# Reading an antibody interface on FliT

Target, the flagellar protein FliT from Pseudoalteromonas: MVDIDGLFVKLDDATKAIEQEEYGKAQEGIVAISELLHAIEQHQWVEHQEKMVRFEQAFRTLLTQVAQAKEQTKDQLGTFRRNTGKLKAYRANL

Starting antibody Fv: VH: EVQLVQSGGGLVQPGRSLRLSCTASGFTDKIDYTSWVRQAPGKGLEWVGFIFSEPRGGTTEYAASVKGRFTISRDDSKSIAYLQMNSLKTEDTAVYYCTRSDLVIPYWGQGTLVTVSS VL: DVVMTQSPLSLPVTPGEPASISCRSSQSLLYSNDVPSTDWYLQKPGQSPQLLIYLTVARFSGVPDRFSGSGSGTDFTLKISRVEAEDVGVYYCMQLIQLPRRTFGPGTKVDIK

This is the structural model for those sequences.
Amino acid sequence: MVDIDGLFVKLDDATKAIEQEEYGKAQEGIVAISELLHAIEQHQWVEHQEKMVRFEQAFRTLLTQVAQAKEQTKDQLGTFRRNTGKLKAYRANL
Amino acid sequence: EVQLVQSGGGLVQPGRSLRLSCTASGFTDKIDYTSWVRQAPGKGLEWVGFIFSEPRGGTTEYAASVKGRFTISRDDSKSIAYLQMNSLKTEDTAVYYCTRSDLVIPYWGQGTLVTVSS
Amino acid sequence: DVVMTQSPLSLPVTPGEPASISCRSSQSLLYSNDVPSTDWYLQKPGQSPQLLIYLTVARFSGVPDRFSGSGSGTDFTLKISRVEAEDVGVYYCMQLIQLPRRTFGPGTKVDIK
Repeated sequence: MVDIDGLFVKLDDATKAIEQEEYGKAQEGIVAISELLHAIEQHQWVEHQEKMVRFEQAFRTLLTQVAQAKEQTKDQLGTFRRNTGKLKAYRANL
Repeated sequence: EVQLVQSGGGLVQPGRSLRLSCTASGFTDKIDYTSWVRQAPGKGLEWVGFIFSEPRGGTTEYAASVKGRFTISRDDSKSIAYLQMNSLKTEDTAVYYCTRSDLVIPYWGQGTLVTVSS
Repeated sequence: DVVMTQSPLSLPVTPGEPASISCRSSQSLLYSNDVPSTDWYLQKPGQSPQLLIYLTVARFSGVPDRFSGSGSGTDFTLKISRVEAEDVGVYYCMQLIQLPRRTFGPGTKVDIK
């Protein structure tokens, strides 16, 4: 049986990883949570219905934060690579 | 691509029955729930009820205004949800929307008009 | 049950000017200050409701950045920094704390003067 309270702990850990800019760790946490969600037995869903609805709301928040952070990181990497290329070209012309 | 396609609306007399269908495609997650929301002409949105997917127990809940008259069911093998409306009243006249949530984003069907009139 | 109210119920606007819509719940929608508790929908004339703002603050894909959401506890706000003609329609707030049960506000009709 899945530890329902343990899901909230994993969510908190992944959220803290975002705050520390450890986005790979946050993504690993999301995958682990998804696997646990699909392992929850039917009687657990029924027994914990209200608690799981609250969890789903918090999980939506985490997924949004990770998606926004990935977009920002992608833009920074693109800018860095372009600038590095221009600097190298200038030196070659000297 | 995620889609919800609705069917089954129409004009019926008070006291009669009607069944609405909501067919889902493009959903990959099995831990979902489907809701029905209605909107009477010129009025706001009113929640009608929901059903959890079978892995979540297939349990239902209804708004007080329809409890005992409406039944929500689903066939997960066909990816279809149903709204069975019995003992229809004129105040049940509305556009009926199905919505389905897979953890993050609710998706809405196109709406189906039900008119209950003598 | 949670009761949602909205103010104003009708909002005539001039294009290019800001608009603000308030939503209030009868009980706290806050599990904690960091847990978002509302969605906002726009229903344009003749269309299905469409998600505009989710989780109180996040714009849905394709939503212009002139739309912003804020709030916590019992008080939530949708702002449009510069209203455009395409923004006409009815705006609904919806509580998230009783999902899968949904409770909508009465709607705010935004229309051009």

The site is a helical surface running from Leu37 to Glu71. Binder residues are marked HC (heavy chain) or LC (light chain) and numbered sequentially along each chain; unmarked residues belong to the target. Each variant is compared with the parent, the best design so far. All structures and binding effects here are computed, not measured in a laboratory.

## LC Y31W and LC Y54R

Q: LC Tyr31 rests against Arg54, while framework LC Tyr54 packs and hydrogen-bonds with Thr64. How do these changes affect affinity?

A: Predicted affinity falls sharply, and no reliable pose emerges. A new arginine near Arg60 may be repelled, though the bulkier tryptophan could also be responsible.

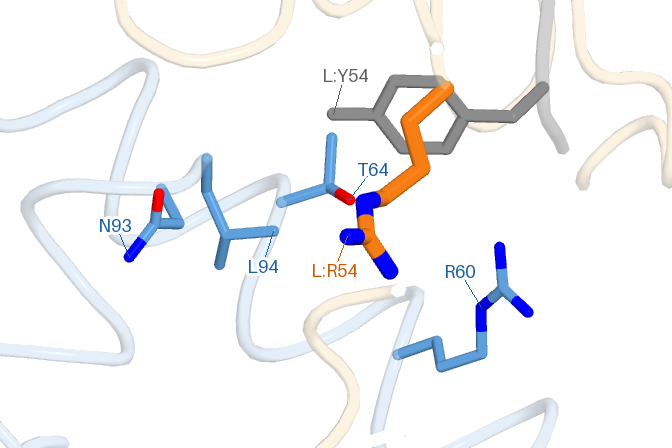
LC Y54R near Arg60 and Thr64, with the old side chain gray, the new one orange and target residues blue. Throughout, dashed lines are the polar contacts of just the one model drawn; the text follows the consensus of the predictions, so the two can differ.

## HC F50H and HC G57S

Q: In CDR-H2, HC Phe50 grazes Gln49, and HC Gly57 grazes Gln42 and Val46. How does this variant compare with the parent?

A: It is predicted to bind far worse and cannot be placed confidently. Such light contacts explain little; the loop's shape may depend on either residue.

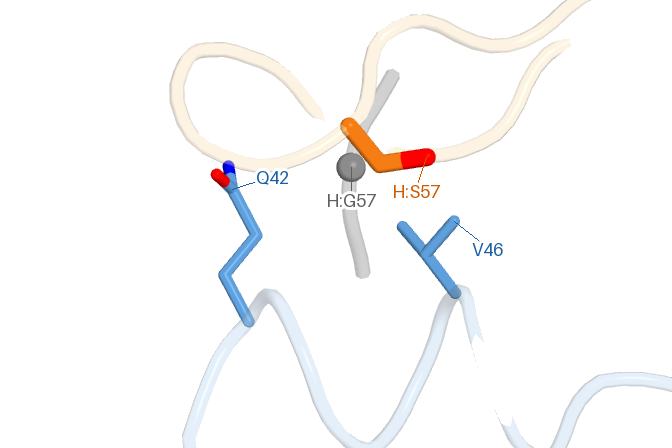
HC G57S, overlaid on the parent's pose, with Gln42 and Val46.

## LC D34I and LC V35K

Q: In CDR-L1, LC Asp34 has no steady contact and LC Val35 brushes Gln57. How would these changes alter the interaction?

A: They are predicted to strengthen it, making this the new parent. LC Ile34 packs against Gln57 and Ala58, while LC Lys35 lies against Thr61 with a backbone hydrogen bond. The pose shifts: HC Leu103 and LC Ser37 gain hydrogen bonds to Arg60, though some packing is lost elsewhere. The loop probably covers the helix better.

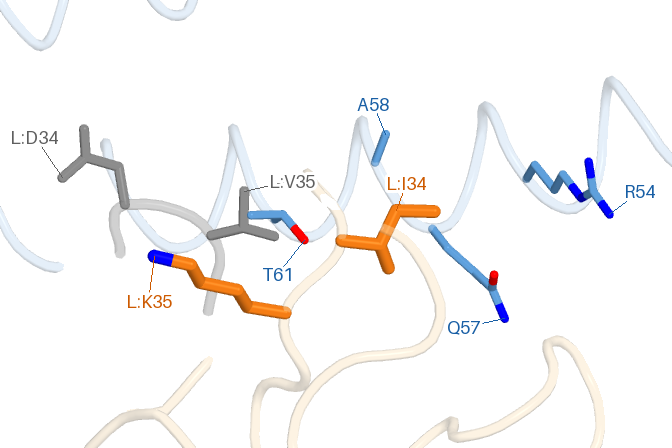
LC D34I and LC V35K near Gln57, Ala58 and Thr61, with the old binder overlaid on the new pose.

## HC I31N and LC R102M

Q: HC Ile31 contacts His38 and Trp45; LC Arg102 has no steady partner. Would you expect these changes to destabilise the complex?

A: No, it is likely stabilised, and both carry forward. HC Asn31 retains Trp45 packing and hydrogen-bonds to the Leu37 backbone, a plausible benefit of its amide. LC Met102 makes no steady contact but could help indirectly.

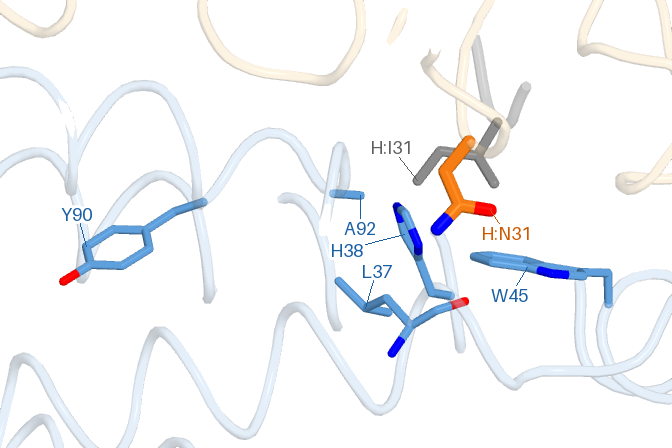
HC I31N beside Leu37, His38 and Trp45.

## HC N31I and LC I34D

Q: HC Asn31 engages Leu37 and Trp45, and LC Ile34 covers Gln57 and Ala58. Does reverting both give a binder at least as good as the parent?

A: No, its predicted binding falls far short. HC Ile31 packs against Leu37, His38 and Trp45 but cannot form the amide's bond, and LC Asp34 loses steady contact. The pose shifts, trading away CDR-L1 hydrogen bonds to Arg60 and Thr61 for contacts that apparently do not compensate.

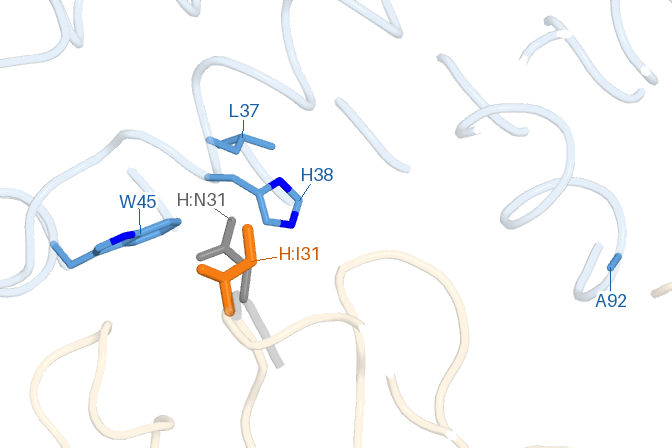
HC N31I beside Leu37, His38 and Trp45.

## HC E54K and HC P55K

Q: Both old residues skim Gln42, and HC Pro55 also skims Trp45. What do two lysines do to affinity?

A: They probably leave it about unchanged, so the parent stays. HC Lys54 still only skims Gln42. HC Lys55 packs against Trp45 and hydrogen-bonds to the backbones of His38 and Ile40, perhaps offset by the loss of proline's rigidity.

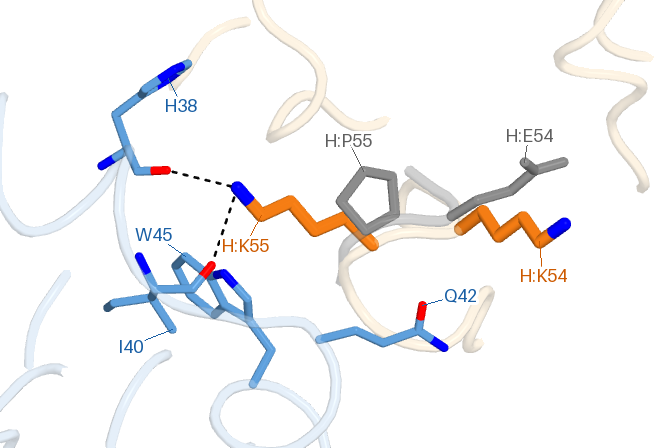
HC E54K and HC P55K with His38, Ile40, Gln42 and Trp45.

## HC E54I and HC R56P

Q: HC Glu54 brushes Gln42, while HC Arg56 lies against Trp45 and forms a salt bridge with Glu56. How does this variant's binding compare?

A: It is modelled as far worse, without a trustworthy pose. Proline cannot form the salt bridge and may distort the loop, although the isoleucine could contribute.

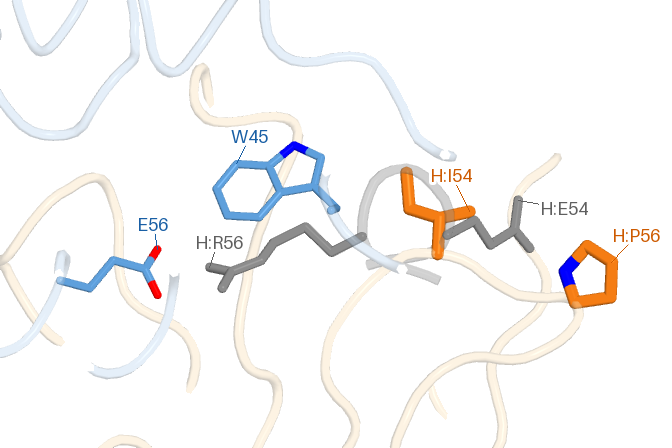
HC E54I and HC R56P, overlaid on the parent's pose, with Trp45 and Glu56.

## HC N31S and HC I105Y

Q: HC Asn31 bonds to the Leu37 backbone and contacts Trp45; HC Ile105 has no steady contact. How would these changes affect the interaction?

A: They are expected to weaken it greatly. The pose moves, HC Ser31 merely grazes Glu56, and LC Lys35 loses its Thr61 packing. Serine may be too short, or HC Tyr105, also without steady contact, may disturb CDR-H3.

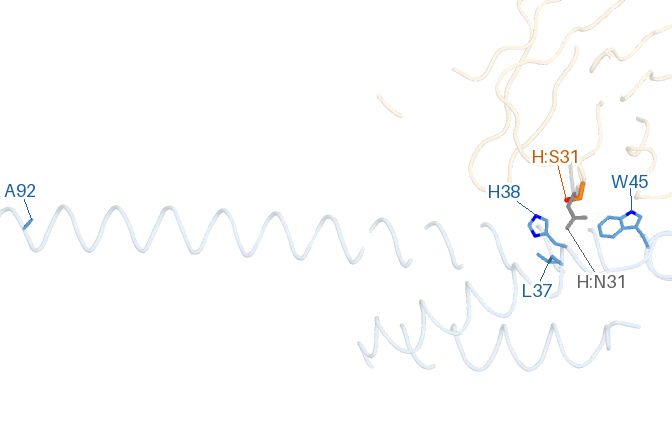
HC N31S with Leu37, His38 and Trp45.

## HC D29S and LC Y54V

Q: Neither HC Asp29 nor LC Tyr54 steadily touches the target in this parent. Would replacing them destabilise the complex?

A: Yes, it is likely destabilised. The pose shifts, HC Ser29 finds no partner and LC Val54 just reaches Arg60. The contacts do not explain the loss.

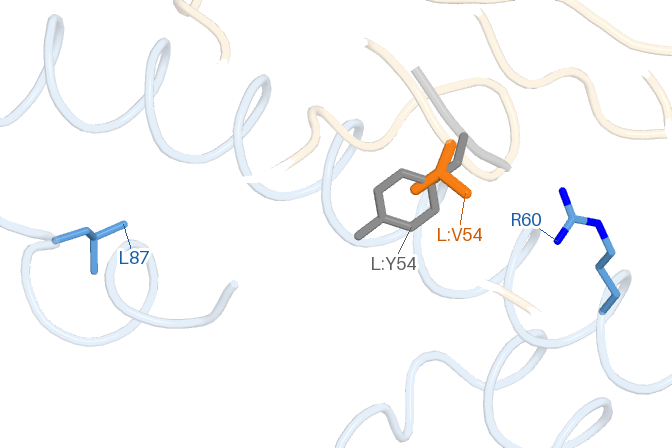
LC Y54V with Arg60 and Leu87.

## HC L103Y and LC N33G

Q: HC Leu103 packs against Glu56 and Phe59, with a backbone bond to Arg60; LC Asn33 brushes Ala58 and Thr61. Does this variant at least match the parent?

A: No, it is predicted to fall short. HC Tyr103 keeps Glu56 and Arg60 but loses Phe59, and LC Gly33 brushes only Thr61. Leucine may fit the hydrophobic patch better, or glycine may loosen CDR-L1.

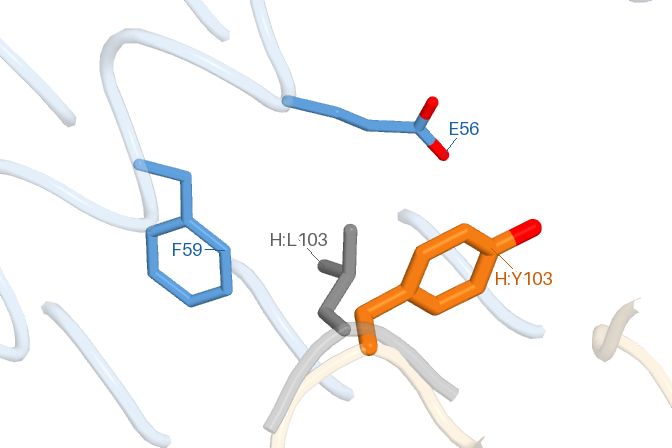
HC L103Y beside Glu56 and Phe59.

## HC D102S and LC L99Y

Q: HC Asp102 has no steady contact, and LC Leu99 in CDR-L3 rests on Glu56 and Gln57. How do these changes affect affinity?

A: They probably raise it, and the variant becomes the parent. LC Tyr99 keeps that packing, extends it to Arg60 and hydrogen-bonds to Glu56, suggesting that a ring with a hydroxyl suits this polar surface. Contacts also appear at Val53 and Gln68. HC Ser102 has no steady partner, but an indirect contribution remains possible.

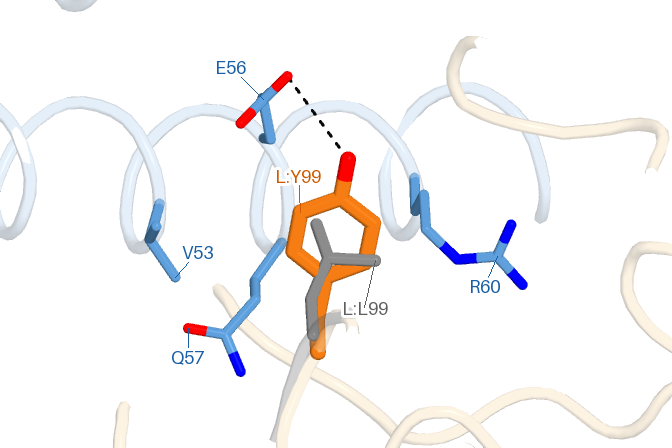
LC L99Y with Val53, Glu56, Gln57 and Arg60.

## LC S37G and LC L55I

Q: LC Ser37 hydrogen-bonds to Arg60 and contacts Thr64; LC Leu55 covers Leu63 and Thr64. How does this variant fare against the parent?

A: Its predicted binding is far worse. LC Ile55 adds contacts with Arg60 and Ala67, but LC Gly37 loses the hydrogen bond. LC Lys35 packing on Thr61 and the LC Ile97 backbone bond to Gln57 also disappear. The extra packing seemingly cannot replace this network.

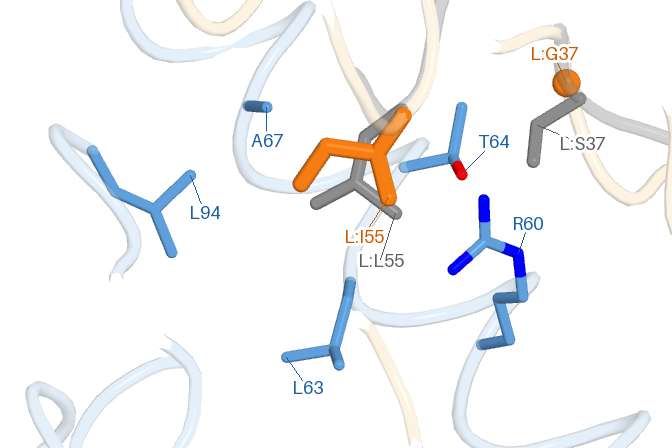
LC S37G and LC L55I near Arg60, Leu63, Thr64 and Ala67.

## HC R56Y and LC L55M

Q: HC Arg56 engages Trp45 and Glu56, and LC Leu55 sits against Leu63 and Thr64. What would these changes do to the interaction?

A: They are predicted to weaken it severely, leaving no dependable pose. Tyrosine, like proline, lacks the charge to pair with Glu56, though methionine may also fit poorly.

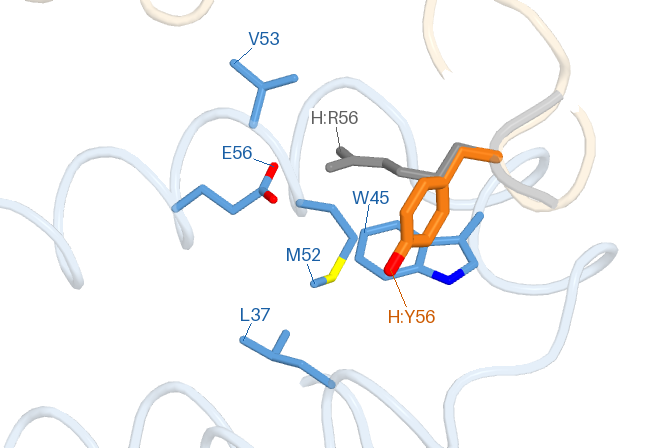
HC R56Y, overlaid on the parent's pose, near Trp45 and Glu56.

## HC G57W and HC V104E

Q: HC Gly57 grazes Val46 and Gln49, and HC Val104 grazes Arg60 and Leu63. Would you expect these changes to destabilise the complex?

A: Yes, the predicted destabilisation is large, and the pose becomes uncertain. The glycine position may tolerate no side chain, consistent with the serine variant, or glutamate may be costly to bury beside Leu63.

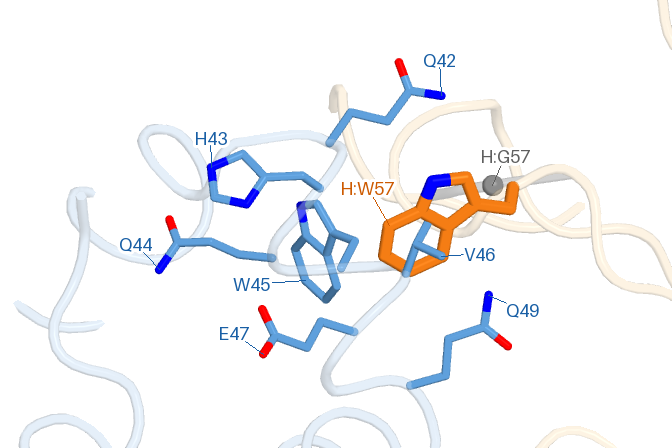
HC G57W, overlaid on the parent's pose, near Gln42, Val46 and Gln49.

## HC N31I and LC I34D, with LC Tyr99 present

Q: HC Asn31 now only packs against Trp45, and LC Ile34 still covers Gln57 and Ala58. Does reverting both match or beat this parent?

A: No, predicted binding falls short, by less than before. HC Ile31 adds Leu37 and His38 contacts, and HC Asp29 bonds to His38. However, LC Asp34 only skims the helix and LC Lys35 loses its Thr61 packing, so weaker CDR-L1 contact is a plausible cause.

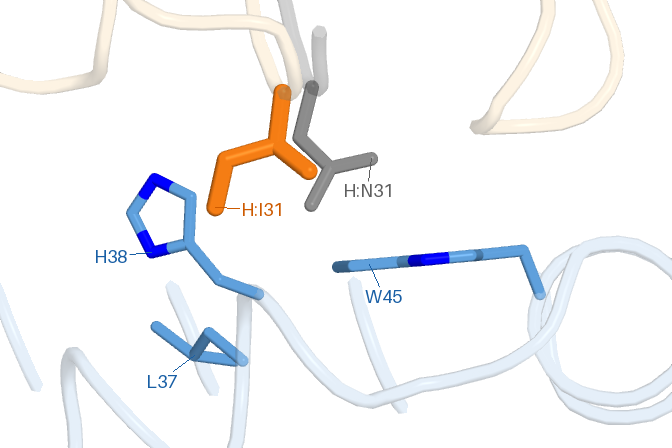
HC N31I with Leu37, His38 and Trp45.

## The overall best design

The best design combines HC I31N and D102S with LC D34I, V35K, L99Y and R102M. It has a confidently modelled interface and is predicted to bind far better than the start.

Its sequence: VH: EVQLVQSGGGLVQPGRSLRLSCTASGFTDKNDYTSWVRQAPGKGLEWVGFIFSEPRGGTTEYAASVKGRFTISRDDSKSIAYLQMNSLKTEDTAVYYCTRSSLVIPYWGQGTLVTVSS VL: DVVMTQSPLSLPVTPGEPASISCRSSQSLLYSNIKPSTDWYLQKPGQSPQLLIYLTVARFSGVPDRFSGSGSGTDFTLKISRVEAEDVGVYYCMQLIQYPRMTFGPGTKVDIK

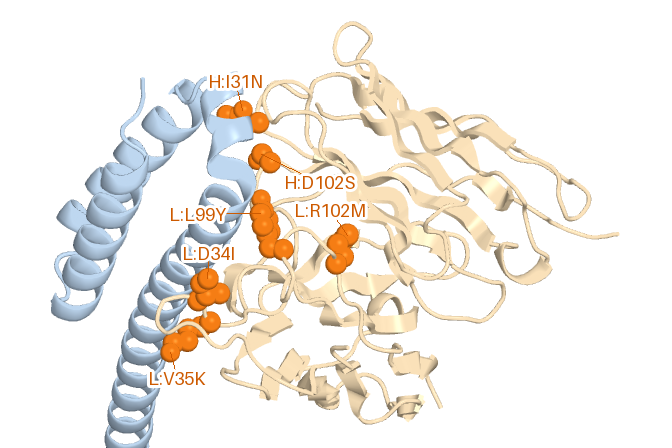
The final complex, with the target pale blue, the binder pale orange and side chains differing from the start as orange spheres.

## What FliT wants from a binder

The changes came in pairs, so individual preferences are inferences. Around Arg60, the predictions favor a salt bridge from LC Asp39, a hydrogen bond from the small LC Ser37, and HC Leu103 bonding through its backbone while packing against Phe59. Glu56 suits a positive charge at HC 56 and a hydroxyl-bearing ring at LC 99.

Along the helix, they favor aliphatic packing from LC Ile34 at Gln57 and Ala58, the long LC Lys35 at Thr61, and LC Leu55 at Leu63 and Thr64. Near Trp45, they favor asparagine at HC 31.

They argue against removing the HC Arg56 charge, adding a side chain at HC Gly57, restoring aspartate at LC 34, replacing LC Tyr54, or putting glycine at LC 37. Extra contacts alone are no guarantee of better predicted binding.